# Substitutions in a nanobody against an NTF2 fold immunity protein

The surface covered by this nanobody combined a helical stretch, a neighbouring loop and the end of a strand on an NTF2 fold immunity protein from Bacteroidota. All structures and binding outcomes described here were computed, and none was measured.

Target, possibly one domain of the full protein: MSKKETLVNPNPEIDGYISNAETAIKIAEAVWLPIYGEGIYNKKPFKAELKDSIWVVEGTVSPDKLGGAPYLRIQKKDGKILEVTHFQ

Starting nanobody: QVQLQESGGGLVQPGGSLRLSCIASGRINDNYILGWFRQVPGKERTFVSGIYGRNGATYYVNSVKGRFTISRDRAKNTVYLQMNSLKPEDTAVYYCAALDLVTDTQYWGQGTQVTVSS

This is the structural model for those sequences.
Amino acid sequence: MSKKETLVNPNPEIDGYISNAETAIKIAEAVWLPIYGEGIYNKKPFKAELKDSIWVVEGTVSPDKLGGAPYLRIQKKDGKILEVTHFQ
Amino acid sequence: QVQLQESGGGLVQPGGSLRLSCIASGRINDNYILGWFRQVPGKERTFVSGIYGRNGATYYVNSVKGRFTISRDRAKNTVYLQMNSLKPEDTAVYYCAALDLVTDTQYWGQGTQVTVSS
């Protein structure tokens, strides 16, 4: 019997549609890419933290460089984007 | 290679305005960010404002939002910082910067002094 990895979010109306950090990061990349271009990948690693039902997703800070780290705040429940910025 | 030259600094009273200019020599394309940092003696250089070459998106440090406006003239290879409602804490050497997003190389100007004092 082969083992299968399953990503399951069976109750999105209760648990929120953005149920984990990996999903939050993928959404952030999709939002950032048309704004910043592929230069966002110079700001890896990307990290997501959940604070008060809001995913905070950010790249690695480079305080002496323009663009800083890319940054996004997005609601876990419904994906409402609260803030997109990329300064430091 | 990109070279940057700032101008427009000076002495101004609190509440006054200045416009900084930064002329870039060399090729600036859509894969650059242009912007401004500032430095107070004895402290690290800190970000002020930036503008993306690709889409013209602008961004600012919180302490200058609503008072400073970054803009560019693509034909003149020039970036501007309009500084309104100046405060003594805005006193610093202002540096123009350009980041090449492809190479991750950042170029710096020589700096221009801004002094806000009564």

Numbering runs sequentially along each chain, without an antibody scheme. On the target, the helical stretch spanned P34 to N42, the loop P63 to G68, and the strand end H86 to Q88. The starting binder surrounded target L66 with I33, F37, F47, A97 and L99, while its D104 formed a salt bridge with target K65. Each step was made on, and compared with, the best design so far, called the working design.

## Y59L

The Y59L variant was predicted to gain affinity for the target. In CDR2, the tyrosine had rested against target G67 and H86 and hydrogen-bonded to the G67 backbone. Leucine gave up that bond but kept both packing contacts, and binder L99 gained one with target K65. A compact nonpolar side chain apparently sufficed here, and Y59L entered the working design.

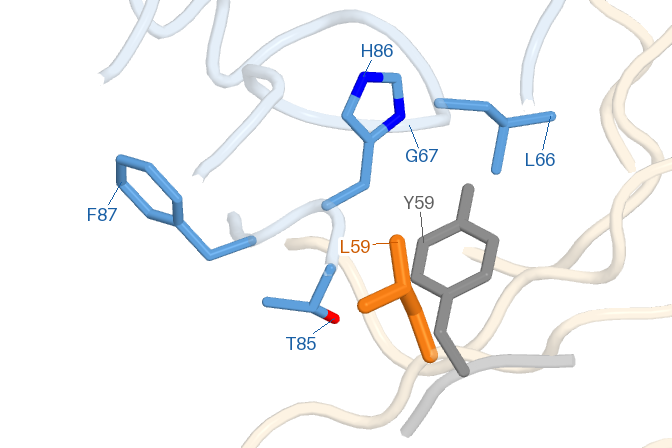
Y59L beside target L66, G67 and T85 to F87, with the old side chain gray, the new one orange and the target's residues blue. Dashes in these pictures mark polar contacts in a single prediction; the description keeps to bonds found in a majority of the models.

## Y52F + L99N

The sequence containing Y52F + L99N bound about as tightly as the working design in the prediction. Y52, in CDR2, had touched target Y36, G67 and H86, hydrogen-bonding to the last two. Phenylalanine, lacking the hydroxyl, retained only the packing with G67 and H86. In CDR3, N99 stayed against target L66 but lost K65. Binder I33 reached target G67, while N55, L101 and D104 each lost a contact. These losses did not explain the even outcome, and the pair was not kept.

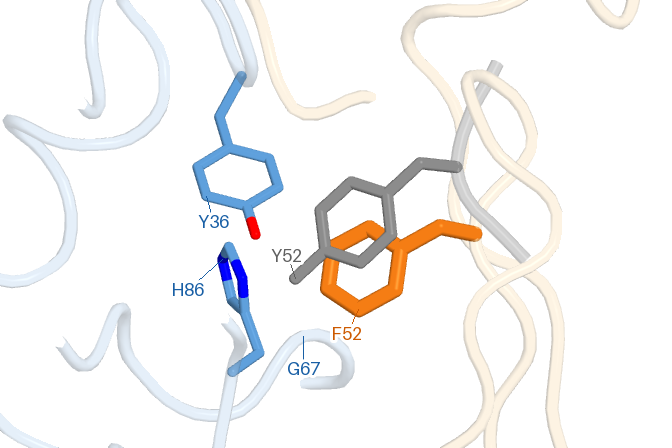
Y52F with target Y36, G67 and H86.

## G35S + Y52I + R54Y + L59Y

Introduced together, G35S + Y52I + R54Y + L59Y were a large setback for predicted binding. No reliable complex emerged. Binder G35 had lain just within reach of target L66, and R54 had skimmed target P34 to G37. The set enlarged the glycine, removed the arginine's charge, took the ring and hydroxyl from position 52 and reversed the first step. No single cause could be identified, and all were discarded.

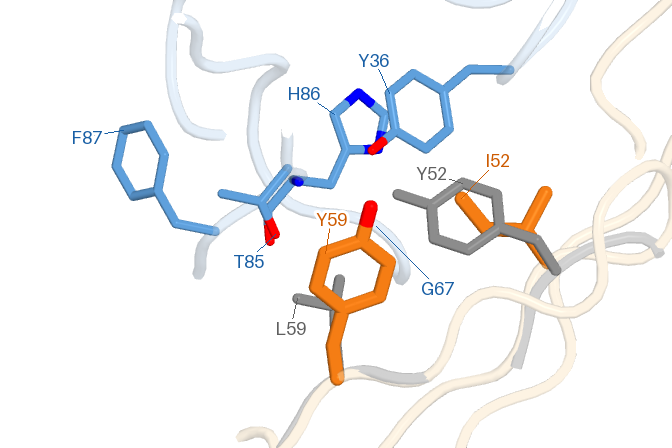
L59Y and Y52I laid onto the earlier design's pose, with target Y36, G67 and T85 to F87.

## L101H

Once L101H was made, the modelled interaction was severely undermined. The CDR3 leucine had leaned on target G39 while its backbone hydrogen-bonded to target N42. The variant could not be placed with confidence, perhaps because a rigid, polar ring fitted poorly so close to the helix. Leucine was retained.

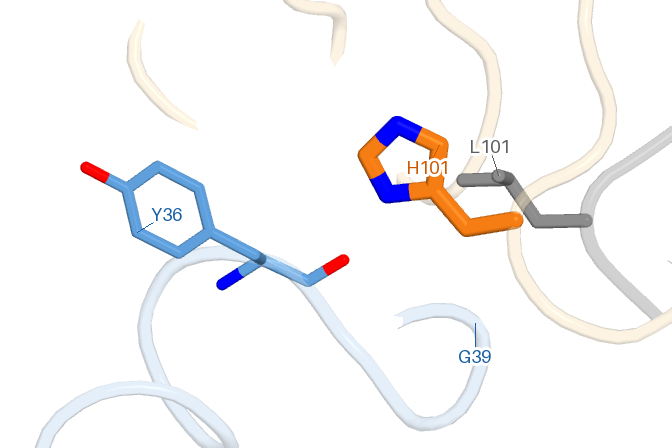
L101H with target Y36 and G39.

## Y52T + N55V + L99V + L101E

The Y52T + N55V + L99V + L101E variant was expected to lose much of its affinity. Its binding orientation was unresolved. Valine could not reproduce the side-chain hydrogen bonding available to N55, which had bonded to the backbone of target I35. Positions 52 and 99 were also shortened, and a charge was placed beside target G39. Any of these might have contributed, and none was kept.

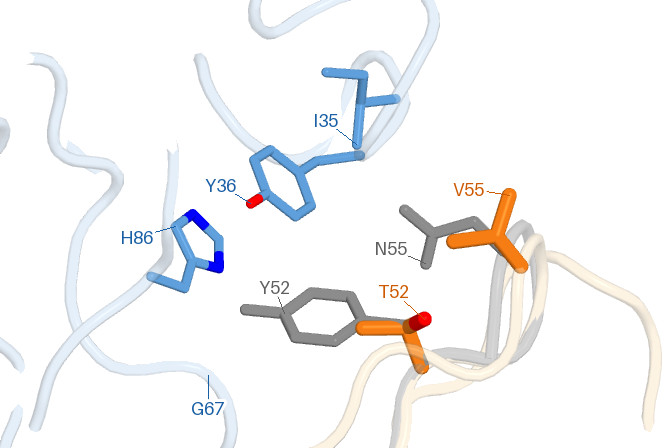
Y52T and N55V laid onto the earlier design's pose, with target I35, Y36, G67 and H86.

## Y52F

The sequence containing Y52F alone was predicted to bind far more loosely. It yielded no dependable pose. Loss of the hydroxyl's bonds to target G67 and H86 was a plausible cause, but the same loss had been tolerated alongside L99N. The hydroxyl's value therefore seemed to depend on the rest of the binder. Tyrosine stayed at this step.

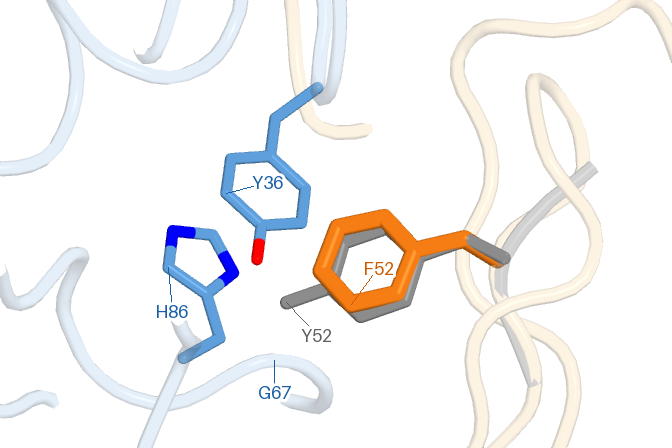
Y52F laid onto the earlier design's pose, with target Y36, G67 and H86.

## G35K

Introduced into this binder, G35K was a major setback for computed binding. The glycine, in CDR1, had only grazed target L66, and the lysine variant had no trustworthy placement. A long, charged side chain probably crowded the space that received this nonpolar residue. It was rejected.

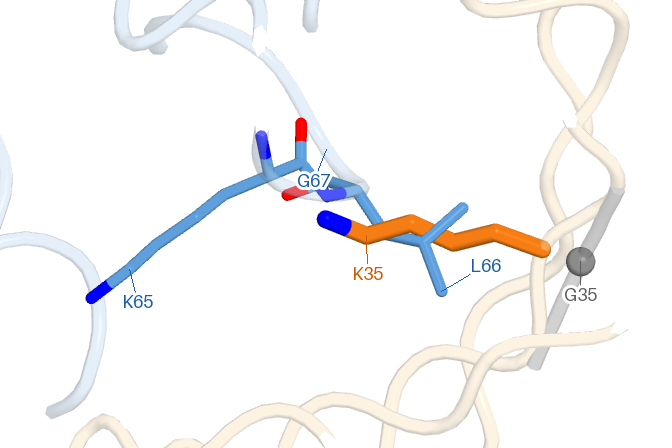
G35K laid onto the earlier design's pose, with target K65, L66 and G67.

## I33V + G35Y + N55D + L59D

Once I33V + G35Y + N55D + L59D were made, the predicted interaction was greatly weakened. No convincing complex formed in the model. Beside target L66, position 33 shrank and position 35 gained a ring. Aspartate removed the side-chain hydrogen-bond donor near target I35 and replaced the leucine against target G67 and H86. Crowding at position 35 would agree with G35K, but was not isolated here. The set was dropped.

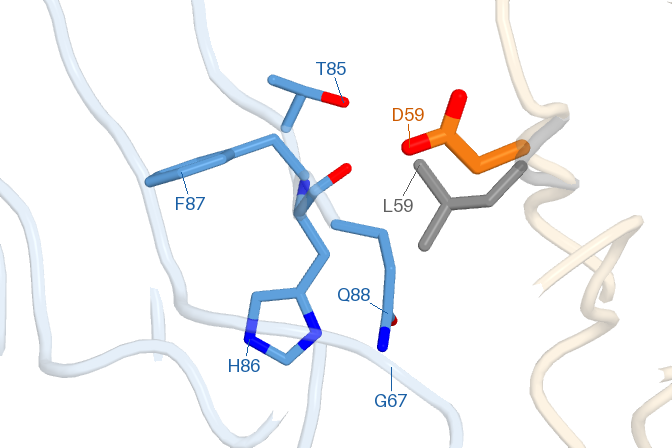
L59D laid onto the earlier design's pose, with target G67 and T85 to Q88.

## Q106E

The Q106E variant was predicted to suffer a large loss of affinity. The CDR3 glutamine had hydrogen-bonded to the backbone of target D64 and L66 and lain against K65. With glutamate, the pose became uncertain. Although similar in shape, glutamate cannot donate a hydrogen bond to a backbone carbonyl, and its charge may have been unwelcome near target D64. Glutamine was retained.

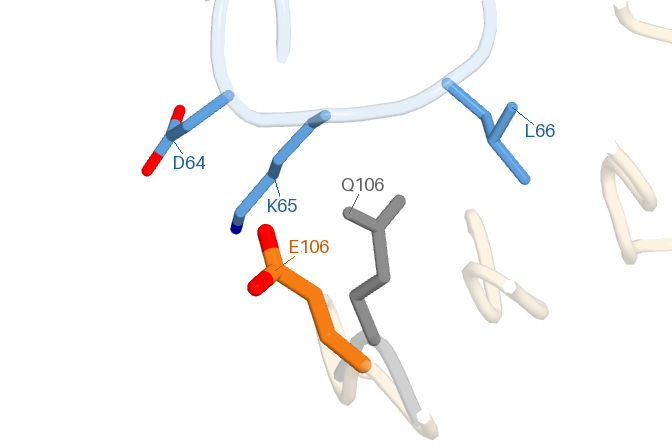
Q106E laid onto the earlier design's pose, with target D64, K65 and L66.

## A57I

The sequence containing A57I bound with essentially unchanged tightness in the model. The CDR2 alanine had made no consistent contact, and isoleucine only brushed target I35, while binder L99 lost its contact with target K65. There was evidently room for the larger side chain, but it was not adopted at this step.

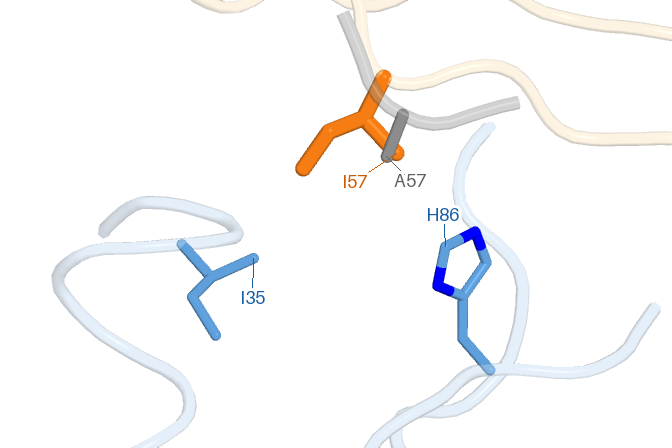
A57I with target I35 and H86.

## R54H

Introduced into this binder, R54H was a severe setback for computed binding. The CDR2 arginine had made only glancing contact with target P34 to G37, yet the histidine variant could not be positioned reliably. Such light contacts did not explain the size of the loss, although arginine's reach or charge may have mattered. Arginine was retained.

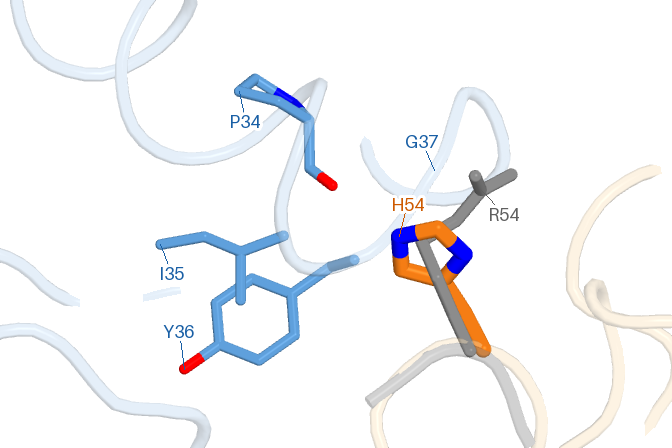
R54H laid onto the earlier design's pose, with target P34 to G37.

## G50E + A57I + L99N + V102D

Once G50E + A57I + L99N + V102D were made, the predicted interaction was strengthened. In CDR2, G50 had scarcely reached target L66, whereas E50 lay against target G67 and hydrogen-bonded to its backbone and to Q88. I57 lightly touched target I35, Y36 and H86. N99 kept target L66 but lost K65, and position 102 remained out of contact. Binder L59 exchanged target G67 for F87.

The glutamate's bonds offered the most direct explanation, since a backbone amide and a glutamine can both donate to a carboxylate. Its contribution was never isolated, however. All four substitutions were carried forward.

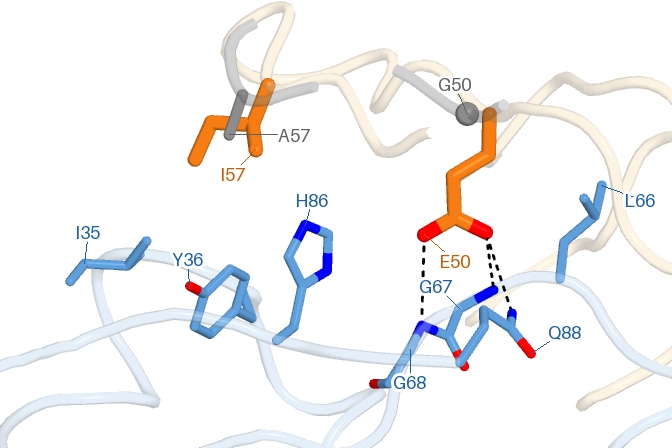
G50E and A57I with target I35, Y36, L66 to G68, H86 and Q88.

## Y52F + L101G

The Y52F + L101G variant was predicted to gain affinity. In the working design, which now carried E50, Y52 touched target Y36 and H86 without its earlier hydrogen bonds, so the hydroxyl may have become dispensable. F52 kept both contacts and added target G67, as did binder I33. G101 lost the packing with target G39 but preserved the bond to N42, which needed only backbone. Both substitutions were adopted, though their effects could not be separated.

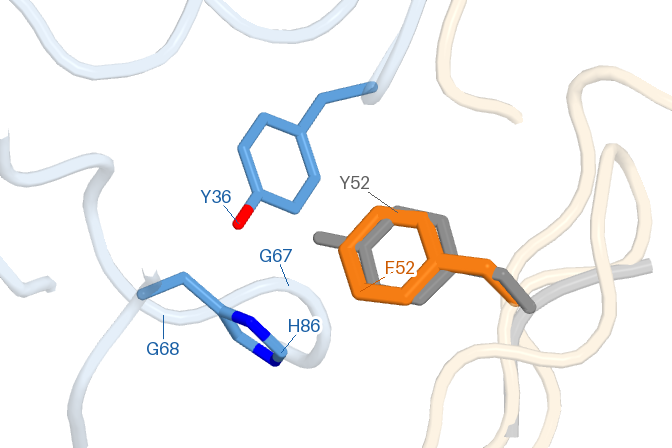
Y52F with target Y36, G67, G68 and H86.

## N31S + I33V

The sequence containing N31S + I33V was expected to bind more tightly. Both positions lay in CDR1. Residue 31 had no lasting contact before or after, and V33 touched target L66 and G67 just as isoleucine had. Binder D104 lost its packing with target K65. The contacts did not account for the gain, and the pair joined the working design.

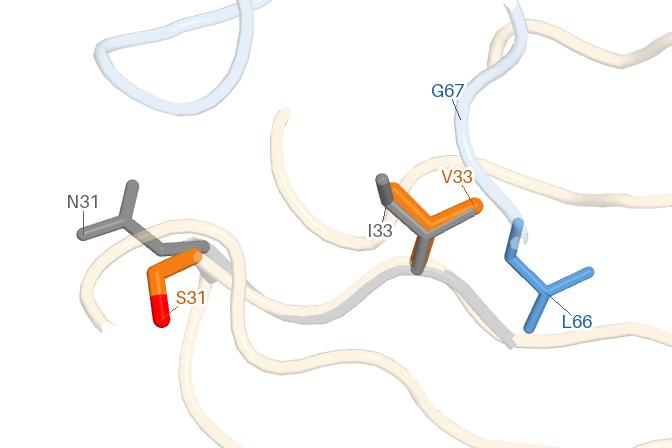
I33V and N31S with target L66 and G67.

## D100N

Introduced into this binder, D100N was a large setback for modelled binding. Neither residue at this CDR3 position held a contact with the target, but binder R54 lost its hydrogen bond to the backbone of target P34 and its packing with G37. The negative charge may have helped organize the binding loops indirectly. Aspartate stayed.

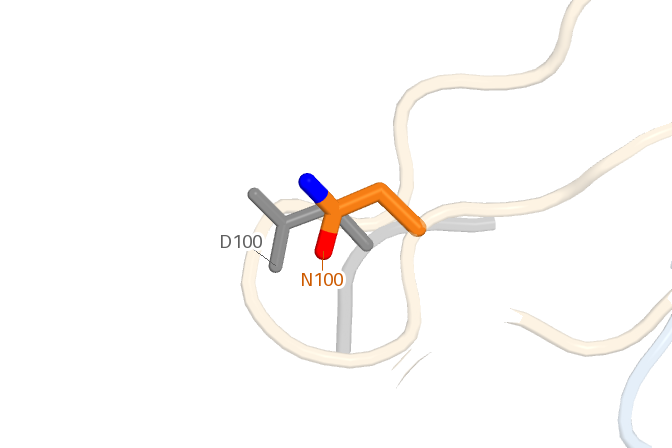
D100N, with no target residue close enough to be drawn.

## N99K

Once N99K was made, the predicted interaction was sharply weakened. Lysine kept the asparagine's contact with target L66 and added a hydrogen bond to its backbone, but brought a positive charge close to target K43. Binder R54 also lost its bond to target P34, and L59 its contact with target Q88. Repulsion probably outweighed the new bond, consistent with the tolerance of uncharged leucine and asparagine here. The substitution was rejected.

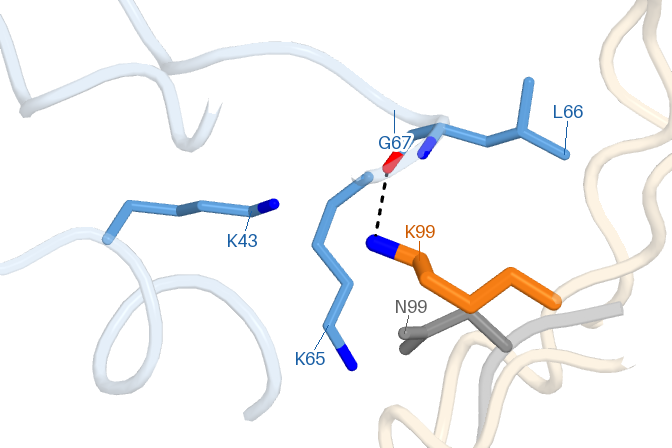
N99K with target K43 and K65 to G67.

## G53W

The G53W variant was predicted to gain affinity. Neither glycine nor tryptophan at this CDR2 position touched the target consistently. Binder I57 came to rest against target Y36, while R54 lost its packing with target G37. The tryptophan may have altered the loop's shape, but the contacts gave no clear explanation. It was kept.

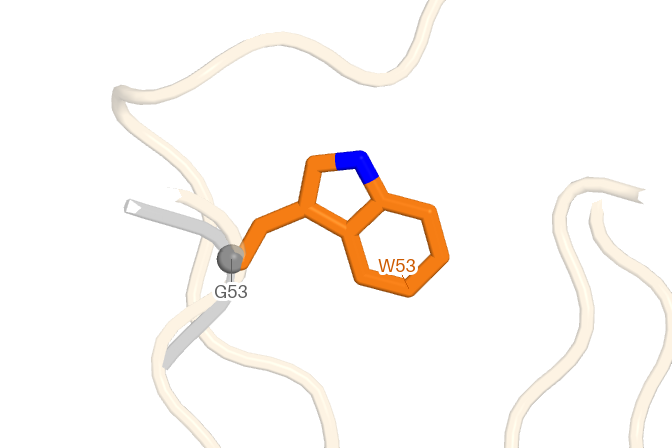
G53W, with no target residue close enough to be drawn.

## The final design

The best design carried N31S, I33V, G50E, Y52F, G53W, A57I, Y59L, L99N, L101G and V102D. It was predicted to bind far better than the start, with a confidently modelled interface.

Final nanobody: QVQLQESGGGLVQPGGSLRLSCIASGRINDSYVLGWFRQVPGKERTFVSEIFWRNGITLYVNSVKGRFTISRDRAKNTVYLQMNSLKPEDTAVYYCAANDGDTDTQYWGQGTQVTVSS

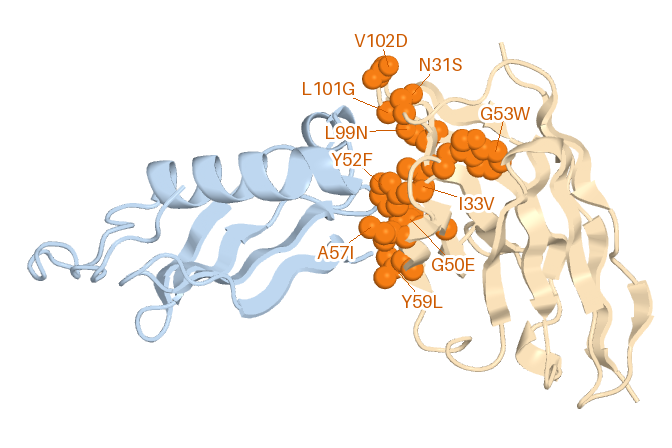
The final complex, with the target pale blue, the binder pale orange and the side chains that differ from the start as orange spheres.

## What the target wants from a binder

The predictions favored a largely nonpolar enclosure for target L66, formed by binder V33, F37, F47 and A97, with an uncharged residue at 99 and glycine leaving room at 35. Along the same target loop, they favored an amide at binder 106 for backbone hydrogen bonds and an acid at 104 to pair with K65.

Around target Y36, G67 and H86 to Q88, the preferred arrangement combined a ring at binder 52, aliphatic residues at 57 and 59, and glutamate at 50, which finally bonded to G67 and H86. The target's helical stretch was held by binder N55 at I35 and by the backbone of residue 101 at N42.

The predictions disfavored lysine at binder 35 or 99, glutamate at 106, histidine at 54 or 101, and loss of the charge at 100. Phenylalanine at 52 was favored only in combination with other substitutions.